# Side-chain changes in a minibinder against Brevundimonas peptidase S1

The target is peptidase S1 from Brevundimonas.

Target sequence: MIKALFVASALQLTLAASVNAQEIGIEPIYGRVSLAAGGEHAVELKAGGLENIDVTELLPSCRGFVSRGPHFVVDYTAGEAPLVFLVHSKADTTLLVNFPNGSWACDDDSGLNGGDPGLVIFAAPSGQYDIWVGAKEEWATPDATLRITDSAVD

Starting minibinder sequence: MKEILEFVKKKEIKRVKIYMEPSSNDGYYIIDVKIKTESGESYKLKFFVKEDFIEEALDYIKKLLKLN

Predicted structure:
Amino acid sequence: MIKALFVASALQLTLAASVNAQEIGIEPIYGRVSLAAGGEHAVELKAGGLENIDVTELLPSCRGFVSRGPHFVVDYTAGEAPLVFLVHSKADTTLLVNFPNGSWACDDDSGLNGGDPGLVIFAAPSGQYDIWVGAKEEWATPDATLRITDSAVD
Amino acid sequence: MKEILEFVKKKEIKRVKIYMEPSSNDGYYIIDVKIKTESGESYKLKFFVKEDFIEEALDYIKKLLKLN
Repeated sequence: MIKALFVASALQLTLAASVNAQEIGIEPIYGRVSLAAGGEHAVELKAGGLENIDVTELLPSCRGFVSRGPHFVVDYTAGEAPLVFLVHSKADTTLLVNFPNGSWACDDDSGLNGGDPGLVIFAAPSGQYDIWVGAKEEWATPDATLRITDSAVD
Repeated sequence: MKEILEFVKKKEIKRVKIYMEPSSNDGYYIIDVKIKTESGESYKLKFFVKEDFIEEALDYIKKLLKLN
């Protein structure tokens, strides 16, 4: 599902009003999944990105160094449980999520003593979520596991 | 989150602080939950909650942390 912010320019391959990945249809580096109520998915990835983009340049309240395109995409069909994104890594990572309506959420210090990032979205809308897993250290591409659930708290 | 919940259940909670503020996401609130254990460990959970569901989210947090 394409987010509503990709609004009609008459041109083939239009660059929409935004340059972020979900607004121009950049393919996710590690793929995508459709997730419905009760669903669960994990993906192994390298956090950060070779482009080493400082998230603060676009979103001053967020942190991390990321790739230009998202690491992963979720096509979400909402149920009754919250939508949960969790990152596990031995390195310091950050999490950046673009909602179906184009809004942003981020986390860099959830978990034990400000460890692995996580976001719990209560009453999350159905639609496309674009996910970046950032590295706190510049130019780092550490191993990480991104987990996405619609049943994480039981 | 499951790991945090399991650890919190095994240790006595000394303090829970809950902070709530409007999000830049239109129609959402951020709820930050900060937990300190009797052993001195600290945990943080971040929730994004559509404003009409704040009571439901707080009830969810109570159940998660066994605060009732």

All structures and outcomes here are computed, and any statement about binding reflects the predicted quality of the interface, untested by experiment.

## M1D, K46E and F47L

In the starting design, which serves as the baseline, the binder's N-terminal Met1 rests against the target's Val84 and Val120. On the binder's third strand, Phe47 also meets Val120, while Lys46 forms a salt bridge with target Asp107, lies against Leu119 and hydrogen-bonds to the backbone of Cys106 and Val120.

Together the changes are expected to hurt, and the variant cannot be placed reliably on the target. Glu46 would face a like charge and Asp1 would bring charge to a nonpolar patch, but their effects cannot be separated from that of Leu47.

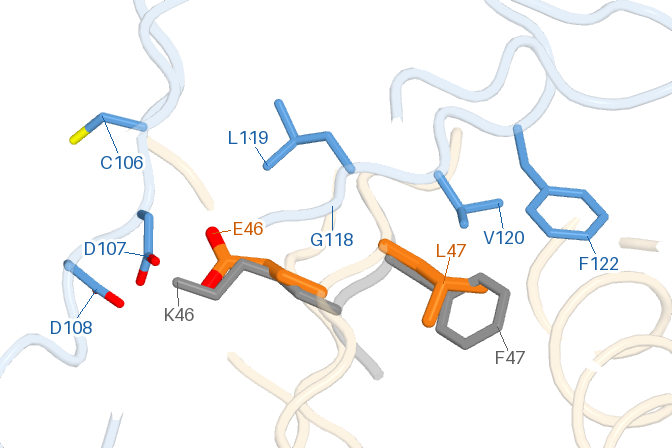
K46E and F47L near target Asp107, Leu119 and Val120, with old side chains in gray, new ones in orange and target residues in blue. These views use one predicted model apiece and draw its polar contacts as dashes; the text counts only contacts that most of the models share.

## Y28F, E41F and L45N

Tyr28, on the binder's second strand, lies against the target's Phe99. Glu41 and Leu45, on the third strand, only graze target Asn113 and Ser110, respectively.

The modelled interface deteriorates, and no dependable binding mode emerges. A polar Asn45 might unsettle the binder's fold, although the lost hydroxyl at 28 or the new ring at 41 could also contribute.

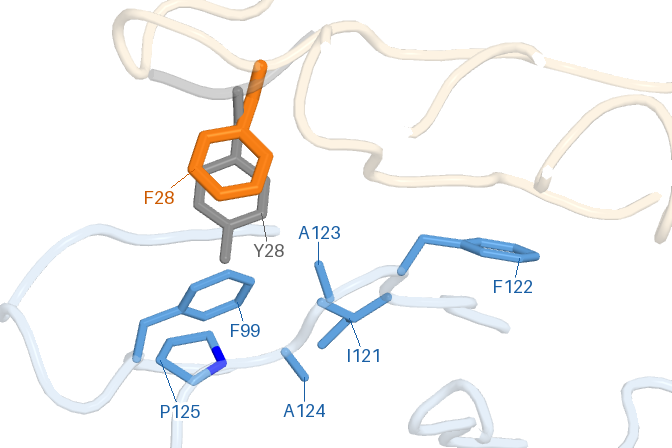
Y28F beside target Phe99, Ile121 and Phe122.

## K46N, F48L and F53D

Binder Lys46 supplies the salt bridge to target Asp107. Phe48, on the same strand, contacts the target's Ala105 and Leu119 and pairs its backbone with Val120 and Phe122. Phe53, in the following binder loop, covers target Phe122 and Ala123.

This combination is expected to hurt, and it leaves the binder's position uncertain. Removing a positive charge and two aromatic rings plausibly costs both electrostatic attraction and nonpolar burial.

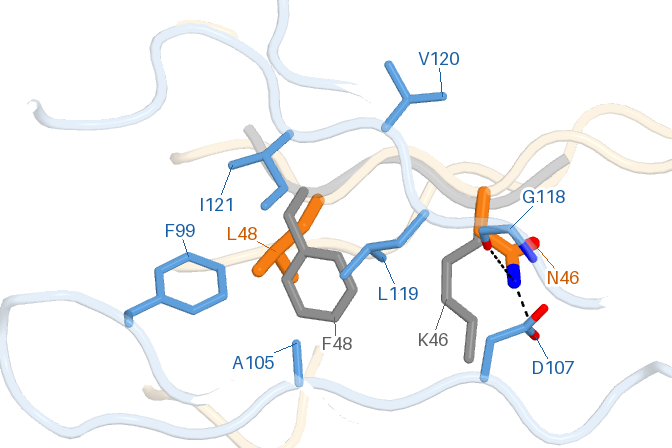
F48L and K46N among target Phe99, Ala105, Asp107 and Leu119.

## K2T

Lys2, near the binder's N-terminus, has no persistent contact with the target. With threonine in its place the modelled interface is essentially unchanged, and the baseline stays. Thr2 makes no lasting contact either, which probably explains why the charge matters little here.

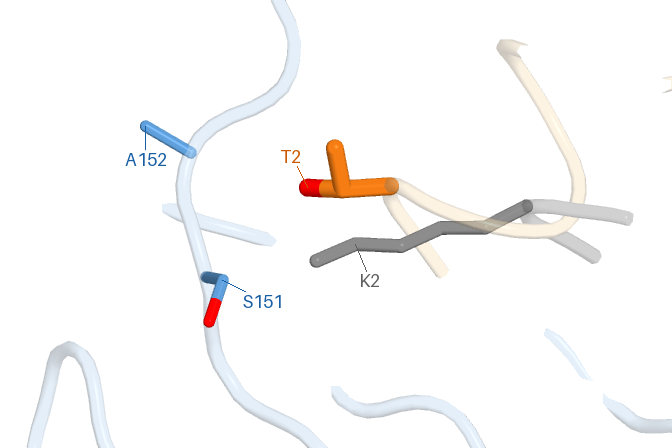
K2T near target Ser151 and Ala152, with the earlier binder superposed on the new pose.

## I4K, F47D and K50Q

Ile4, in the binder's first helix, does not engage the target consistently. On the third strand, Phe47 lies against target Val120, and Lys50 brushes Phe122 and Ala123.

The modelled interface deteriorates sharply, and no credible arrangement of the complex is found. Two hydrophobic residues become charged, which could disturb both the binder's own packing and the contact with Val120. No single change can be assigned the loss.

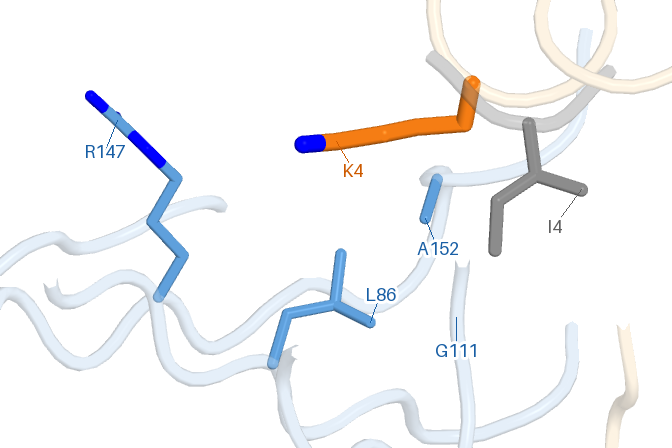
I4K near target Leu86 and Arg147, with the variant superposed on the earlier design's pose.

## Y28R

This variant changes only binder Tyr28, the partner of the target's Phe99. Arginine is expected neither to help nor to hurt, so tyrosine remains.

Arg28 still lies against Phe99 and adds hydrogen bonds to the target backbone at Phe122 and Ala123. Binder Asp26 gains a hydrogen bond to target Asn101 and binder Phe47 reaches Phe122, while binder Leu64 loses target Val153. Arginine's long, flat-ended side chain seems able to stand in for the ring, with gains and losses roughly cancelling.

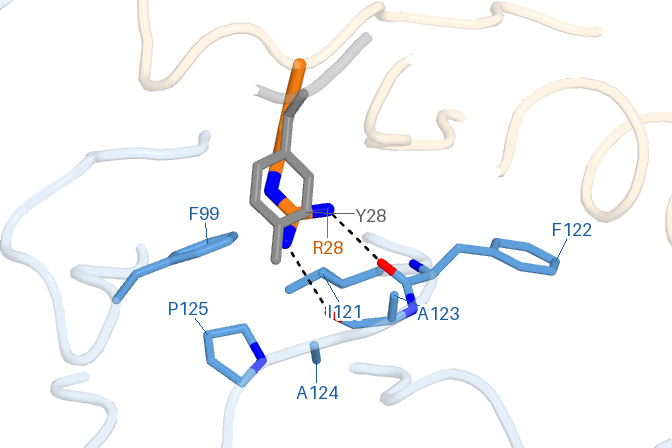
Y28R with target Phe99, Phe122 and Ala123.

## M1F, Y28M and E41S

Binder Met1 touches the target's Val84 and Val120, Tyr28 touches its Phe99, and Glu41 lies at the fringe by its Asn113.

The three changes are expected to hurt, and the model settles on no trustworthy placement. A rigid ring may fit the valines less well than flexible methionine does, but with the other changes present the cause is unresolved.

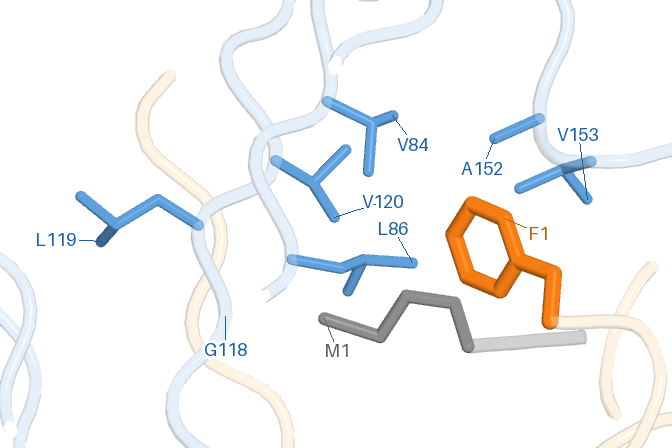
M1F near target Val84 and Val120, with the variant superposed on the earlier design's pose.

## S42H

Ser42, on the binder's third strand, skims the target loop at Gly111 and Asn113. Histidine makes no appreciable difference to the modelled interface and is not kept. It has only glancing contact with target Leu112, Asn113 and Gly114, so the larger side chain probably buries little extra surface.

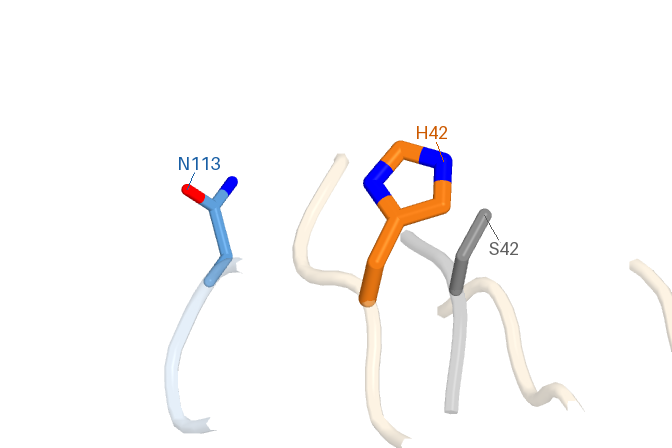
S42H beside target Asn113.

## E3T, S24D and K50P

The binder's loop residues Glu3 and Ser24 have no stable partners on the target. Lys50, at the end of the third strand, lightly touches target Phe122 and Ala123.

The modelled interface improves, and all three changes enter the baseline. Thr3 approaches target Leu86, Asp24 hydrogen-bonds to Ser61, and Pro50 sits against Ala123. Aspartate is a good acceptor for a serine hydroxyl, and proline offers a compact nonpolar surface that may also stiffen the strand's end. Any of the three could contribute.

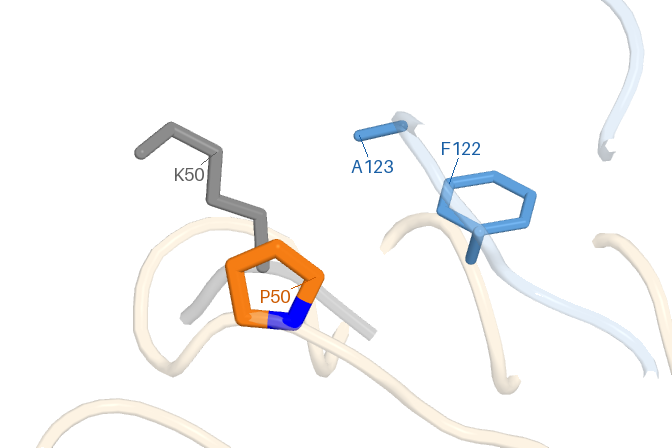
K50P next to target Phe122 and Ala123.

## A57Y

Ala57, in the binder's second helix, sits directly against the target's Phe122. Tyrosine here is expected to hurt severely, and the complex no longer has a well-defined pose. Binder Val49, Phe53, Glu56 and Tyr60 also gather around Phe122, so alanine's small size probably leaves the room that the target's ring needs.

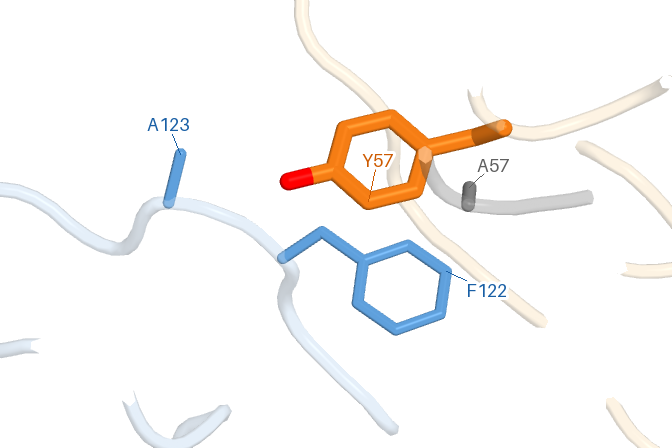
A57Y facing target Phe122 and Ala123.

## K9H

Lys9 belongs to the binder's first helix and holds no regular contact with the target. The modelled interface stays about level with histidine, so lysine is retained. His9 finds no partner either. Binder Pro50 picks up contact with target Phe122 as binder Phe53 loses it, apparently an even exchange.

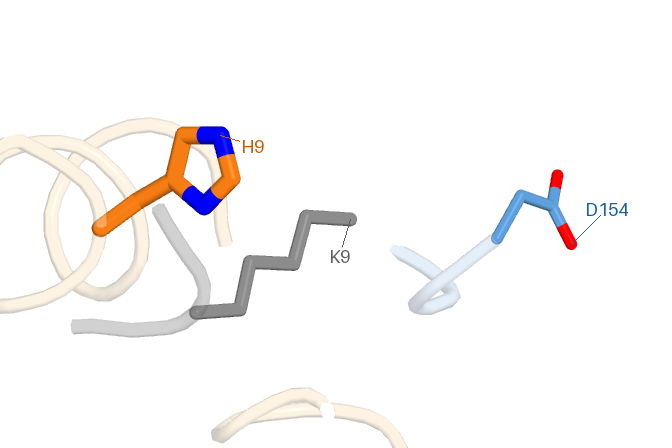
K9H near target Asp154.

## K10D

Lys10, also in the binder's first helix, lies away from the target. Reversing its charge is expected to help, and Asp10 joins the baseline.

Asp10 makes no steady contact, although binder Tyr28 now hydrogen-bonds to target Asn101. The new charge may ease repulsion among neighbouring binder lysines, but the contacts offer no direct explanation.

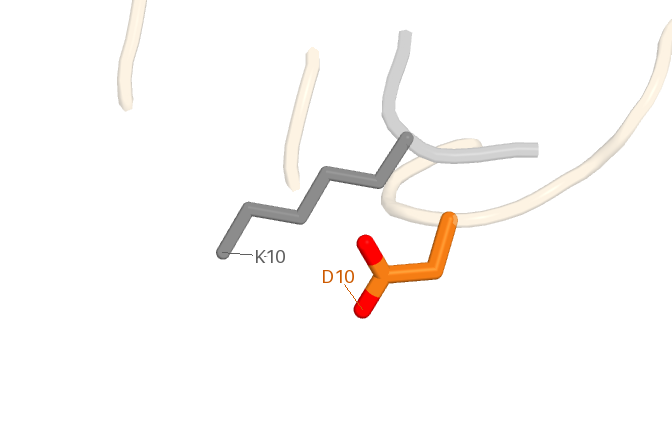
K10D, with the earlier binder superposed on the new pose and no target residue close enough to draw.

## L45F

In the current baseline, Leu45 on the binder's third strand has no sustained target contact. With phenylalanine, the modelled interface deteriorates.

Phe45 and binder Phe7 both reach target Leu86, and binder Lys46 gains a backbone hydrogen bond to target Gly118. However, binder Thr3 loses target Leu86, Asn25 loses its side contact with target Ser103, and Tyr28 loses its bond to target Asn101. The bulkier ring may shift the binder, costing more than it adds.

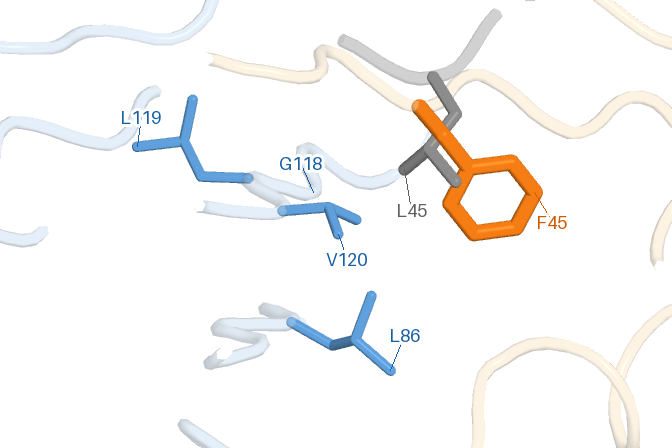
L45F near target Leu86, Gly118, Leu119 and Val120.

## K46R

Binder Lys46 lies against the target's Asp107 and Leu119, forms a salt bridge with Asp107, and hydrogen-bonds to the backbone of Cys106 and Val120. Arginine is expected to help and is carried forward.

Arg46 preserves the packing and the hydrogen bonds, though the salt bridge is not evident in this model. Its broad, positively charged guanidinium group may suit the acidic site better, but no added contact accounts for the gain.

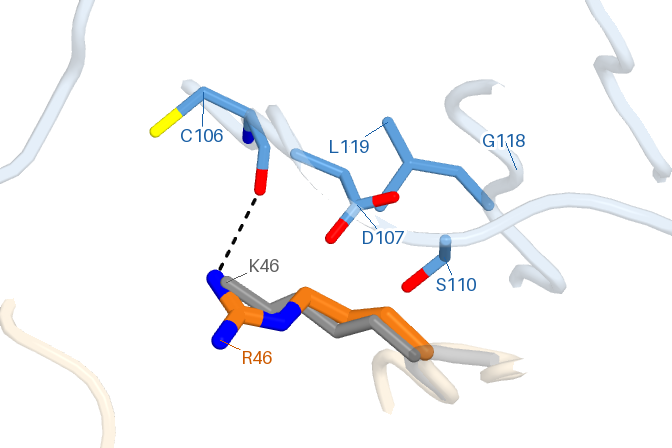
K46R with target Cys106, Asp107 and Leu119.

## S39K

Ser39 occupies a binder loop that stays clear of the target. The modelled interface improves with lysine, which becomes part of the baseline.

Lys39 has no consistent contact itself. Elsewhere, binder Leu5 meets target Val120, and binder Ser42 forms a backbone hydrogen bond with target Asn113. The benefit is presumably indirect, perhaps through a small adjustment of the loop and adjoining strand.

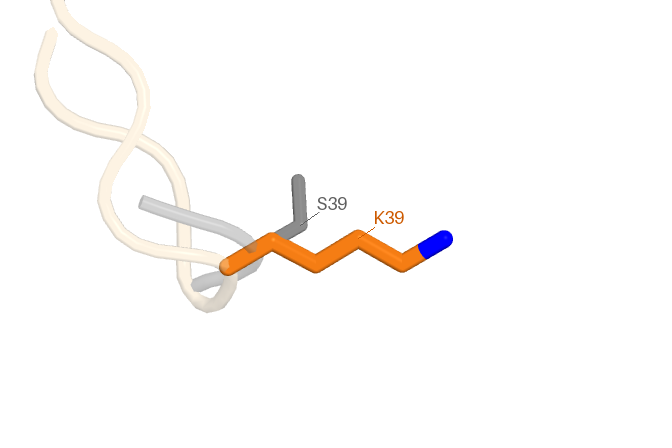
S39K, with the earlier binder superposed on the new pose and no target residue within drawing range.

## R46H

In this baseline, binder Arg46 does form a salt bridge with target Asp107, alongside its contacts with Cys106, Leu119 and Val120. Histidine is expected to hurt, and arginine stays.

His46 keeps the packing and hydrogen bonds but not the salt bridge. Farther along the strand, binder Ser42, Tyr43 and Lys44 lose contacts with target Asn113, Leu112 and Asp109, respectively. A shorter, mostly neutral side chain probably anchors this stretch less well than a long, positive one.

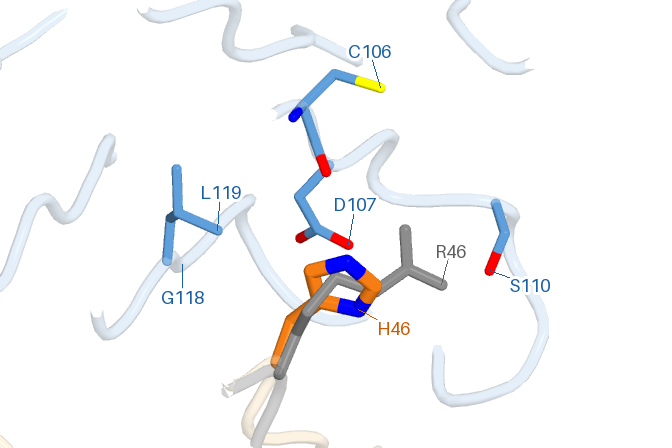
R46H with target Cys106, Asp107 and Leu119.

## T3N, N25S and Y43F

Binder Thr3 now rests against the target's Leu86 and Thr149. Asn25, in a binder loop, touches target Ser103 and hydrogen-bonds to the backbone of Trp104. Tyr43, on the third strand, contacts target Leu112.

The modelled interface improves, and the baseline takes all three changes. Asn3 hydrogen-bonds to Thr149, Ser25 maintains the interactions of Asn25, and binder Tyr28 gains contact with Ser103, while Phe43 lets go of Leu112. The new hydrogen bond is a plausible contributor, although this variant alone cannot apportion the gain.

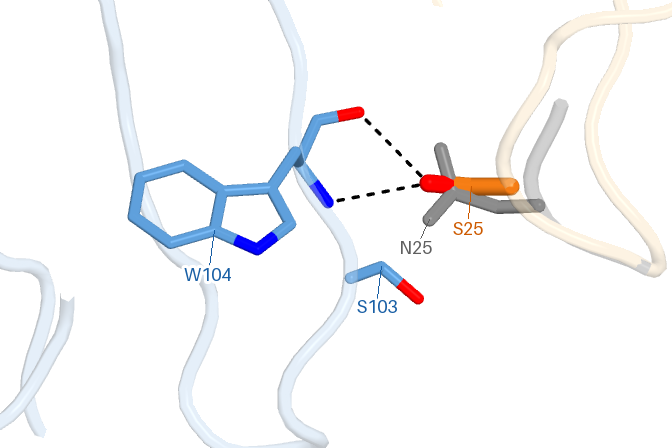
N25S beside target Ser103 and Trp104.

## N3T

This change restores threonine in place of binder Asn3, which hydrogen-bonds to target Thr149, and leaves Ser25 and Phe43 as they are. The modelled interface deteriorates, so Asn3 remains.

Thr3 makes no lasting contact. Binder Leu5, Lys9 and Ser25 lose their packing against target Val84, Val153 and Ser103, respectively, although binder Tyr60 gains Val153. This isolates a benefit of asparagine, whose longer reach to Thr149 probably helps hold the first helix against the target.

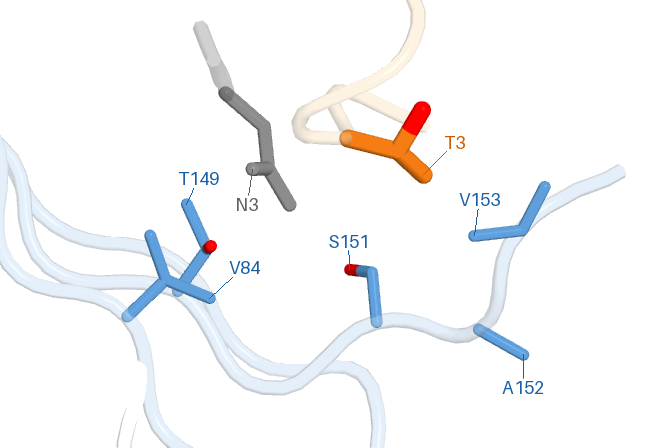
N3T near target Val84, Thr149 and Val153.

## F48L, F53L and L64Q

Binder Phe48 now contacts the target's Phe99 and Ala105 while pairing its backbone with Val120 and Phe122. Binder Phe53 covers target Phe122 and Ala123, and Leu64, in the second helix, touches target Val153.

Jointly these changes are expected to hurt, and they are not adopted. Leu48 keeps the backbone pairing and Phe99 but loses Ala105, Leu53 keeps only Phe122, and Gln64 still touches Val153. Binder Leu45, Pro50 and Tyr60 gain contacts, but Leu5 loses target Val84 and Val153, and Lys9 also loses Val153. Smaller or more polar side chains probably cover these nonpolar surfaces less well, though none is tested alone.

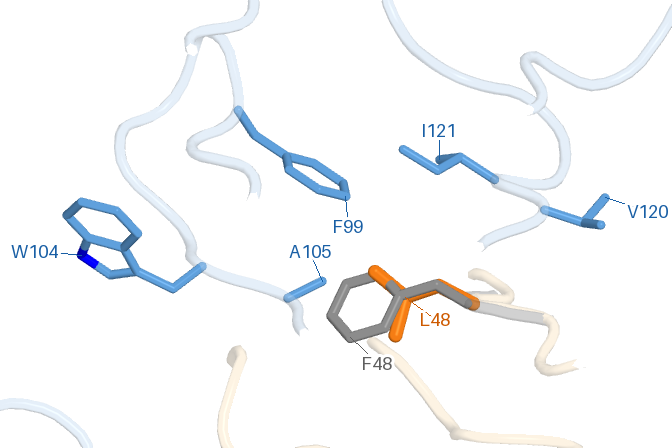
F48L among target Phe99, Ala105 and Val120.

## What the target wants from a binder

The best design carries E3N, K10D, S24D, N25S, S39K, Y43F, K46R and K50P. Its interface is confidently predicted and, in the model, far better than that of the starting design.

Final sequence: MKNILEFVKDKEIKRVKIYMEPSDSDGYYIIDVKIKTEKGESFKLRFFVPEDFIEEALDYIKKLLKLN

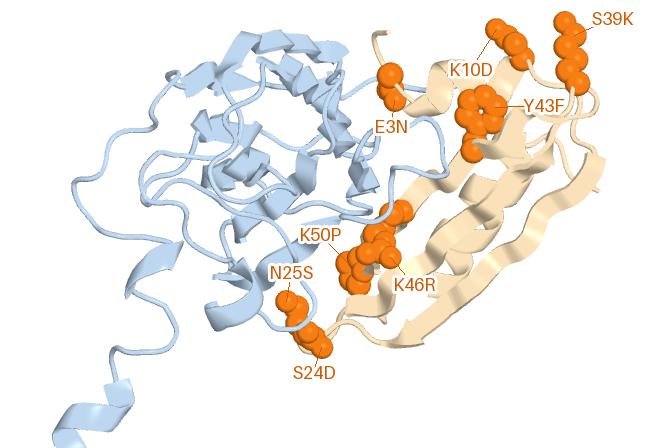
The final complex, with the target in pale blue, the binder in pale orange and side chains that differ from the start as orange spheres.

The predictions favor a binder strand that pairs, through positions 46 and 48, with the target backbone at Val120 and Phe122. Position 46 suits a long, positive side chain, preferably arginine, which joins binder Lys44 opposite the acidic patch of target Asp107 and Asp109. Phenylalanines at binder positions 47, 48 and 53 cover the target's Val120, Phe99, Ala105, Phe122 and Ala123, although the evidence for keeping them comes only from combined changes. Target Phe122 is enclosed by binder Val49, Phe53, Glu56, Tyr60 and a small Ala57, while binder Leu5 and Leu64 provide nonpolar partners for target Val153.

At the edges, the models favor Asn3 as a hydrogen-bond partner for target Thr149, and either tyrosine or arginine at 28 against target Phe99. Asp24, Ser25 and Pro50 fit the target's Ser61, Trp104 and Ala123, without being individually tested. Asp10 and Lys39 are expected to help without steady contacts of their own. The predictions argue against a bulky residue at 57, phenylalanine at 45 and histidine at 46, and more tentatively against acidic residues at 46 or in place of the interface phenylalanines.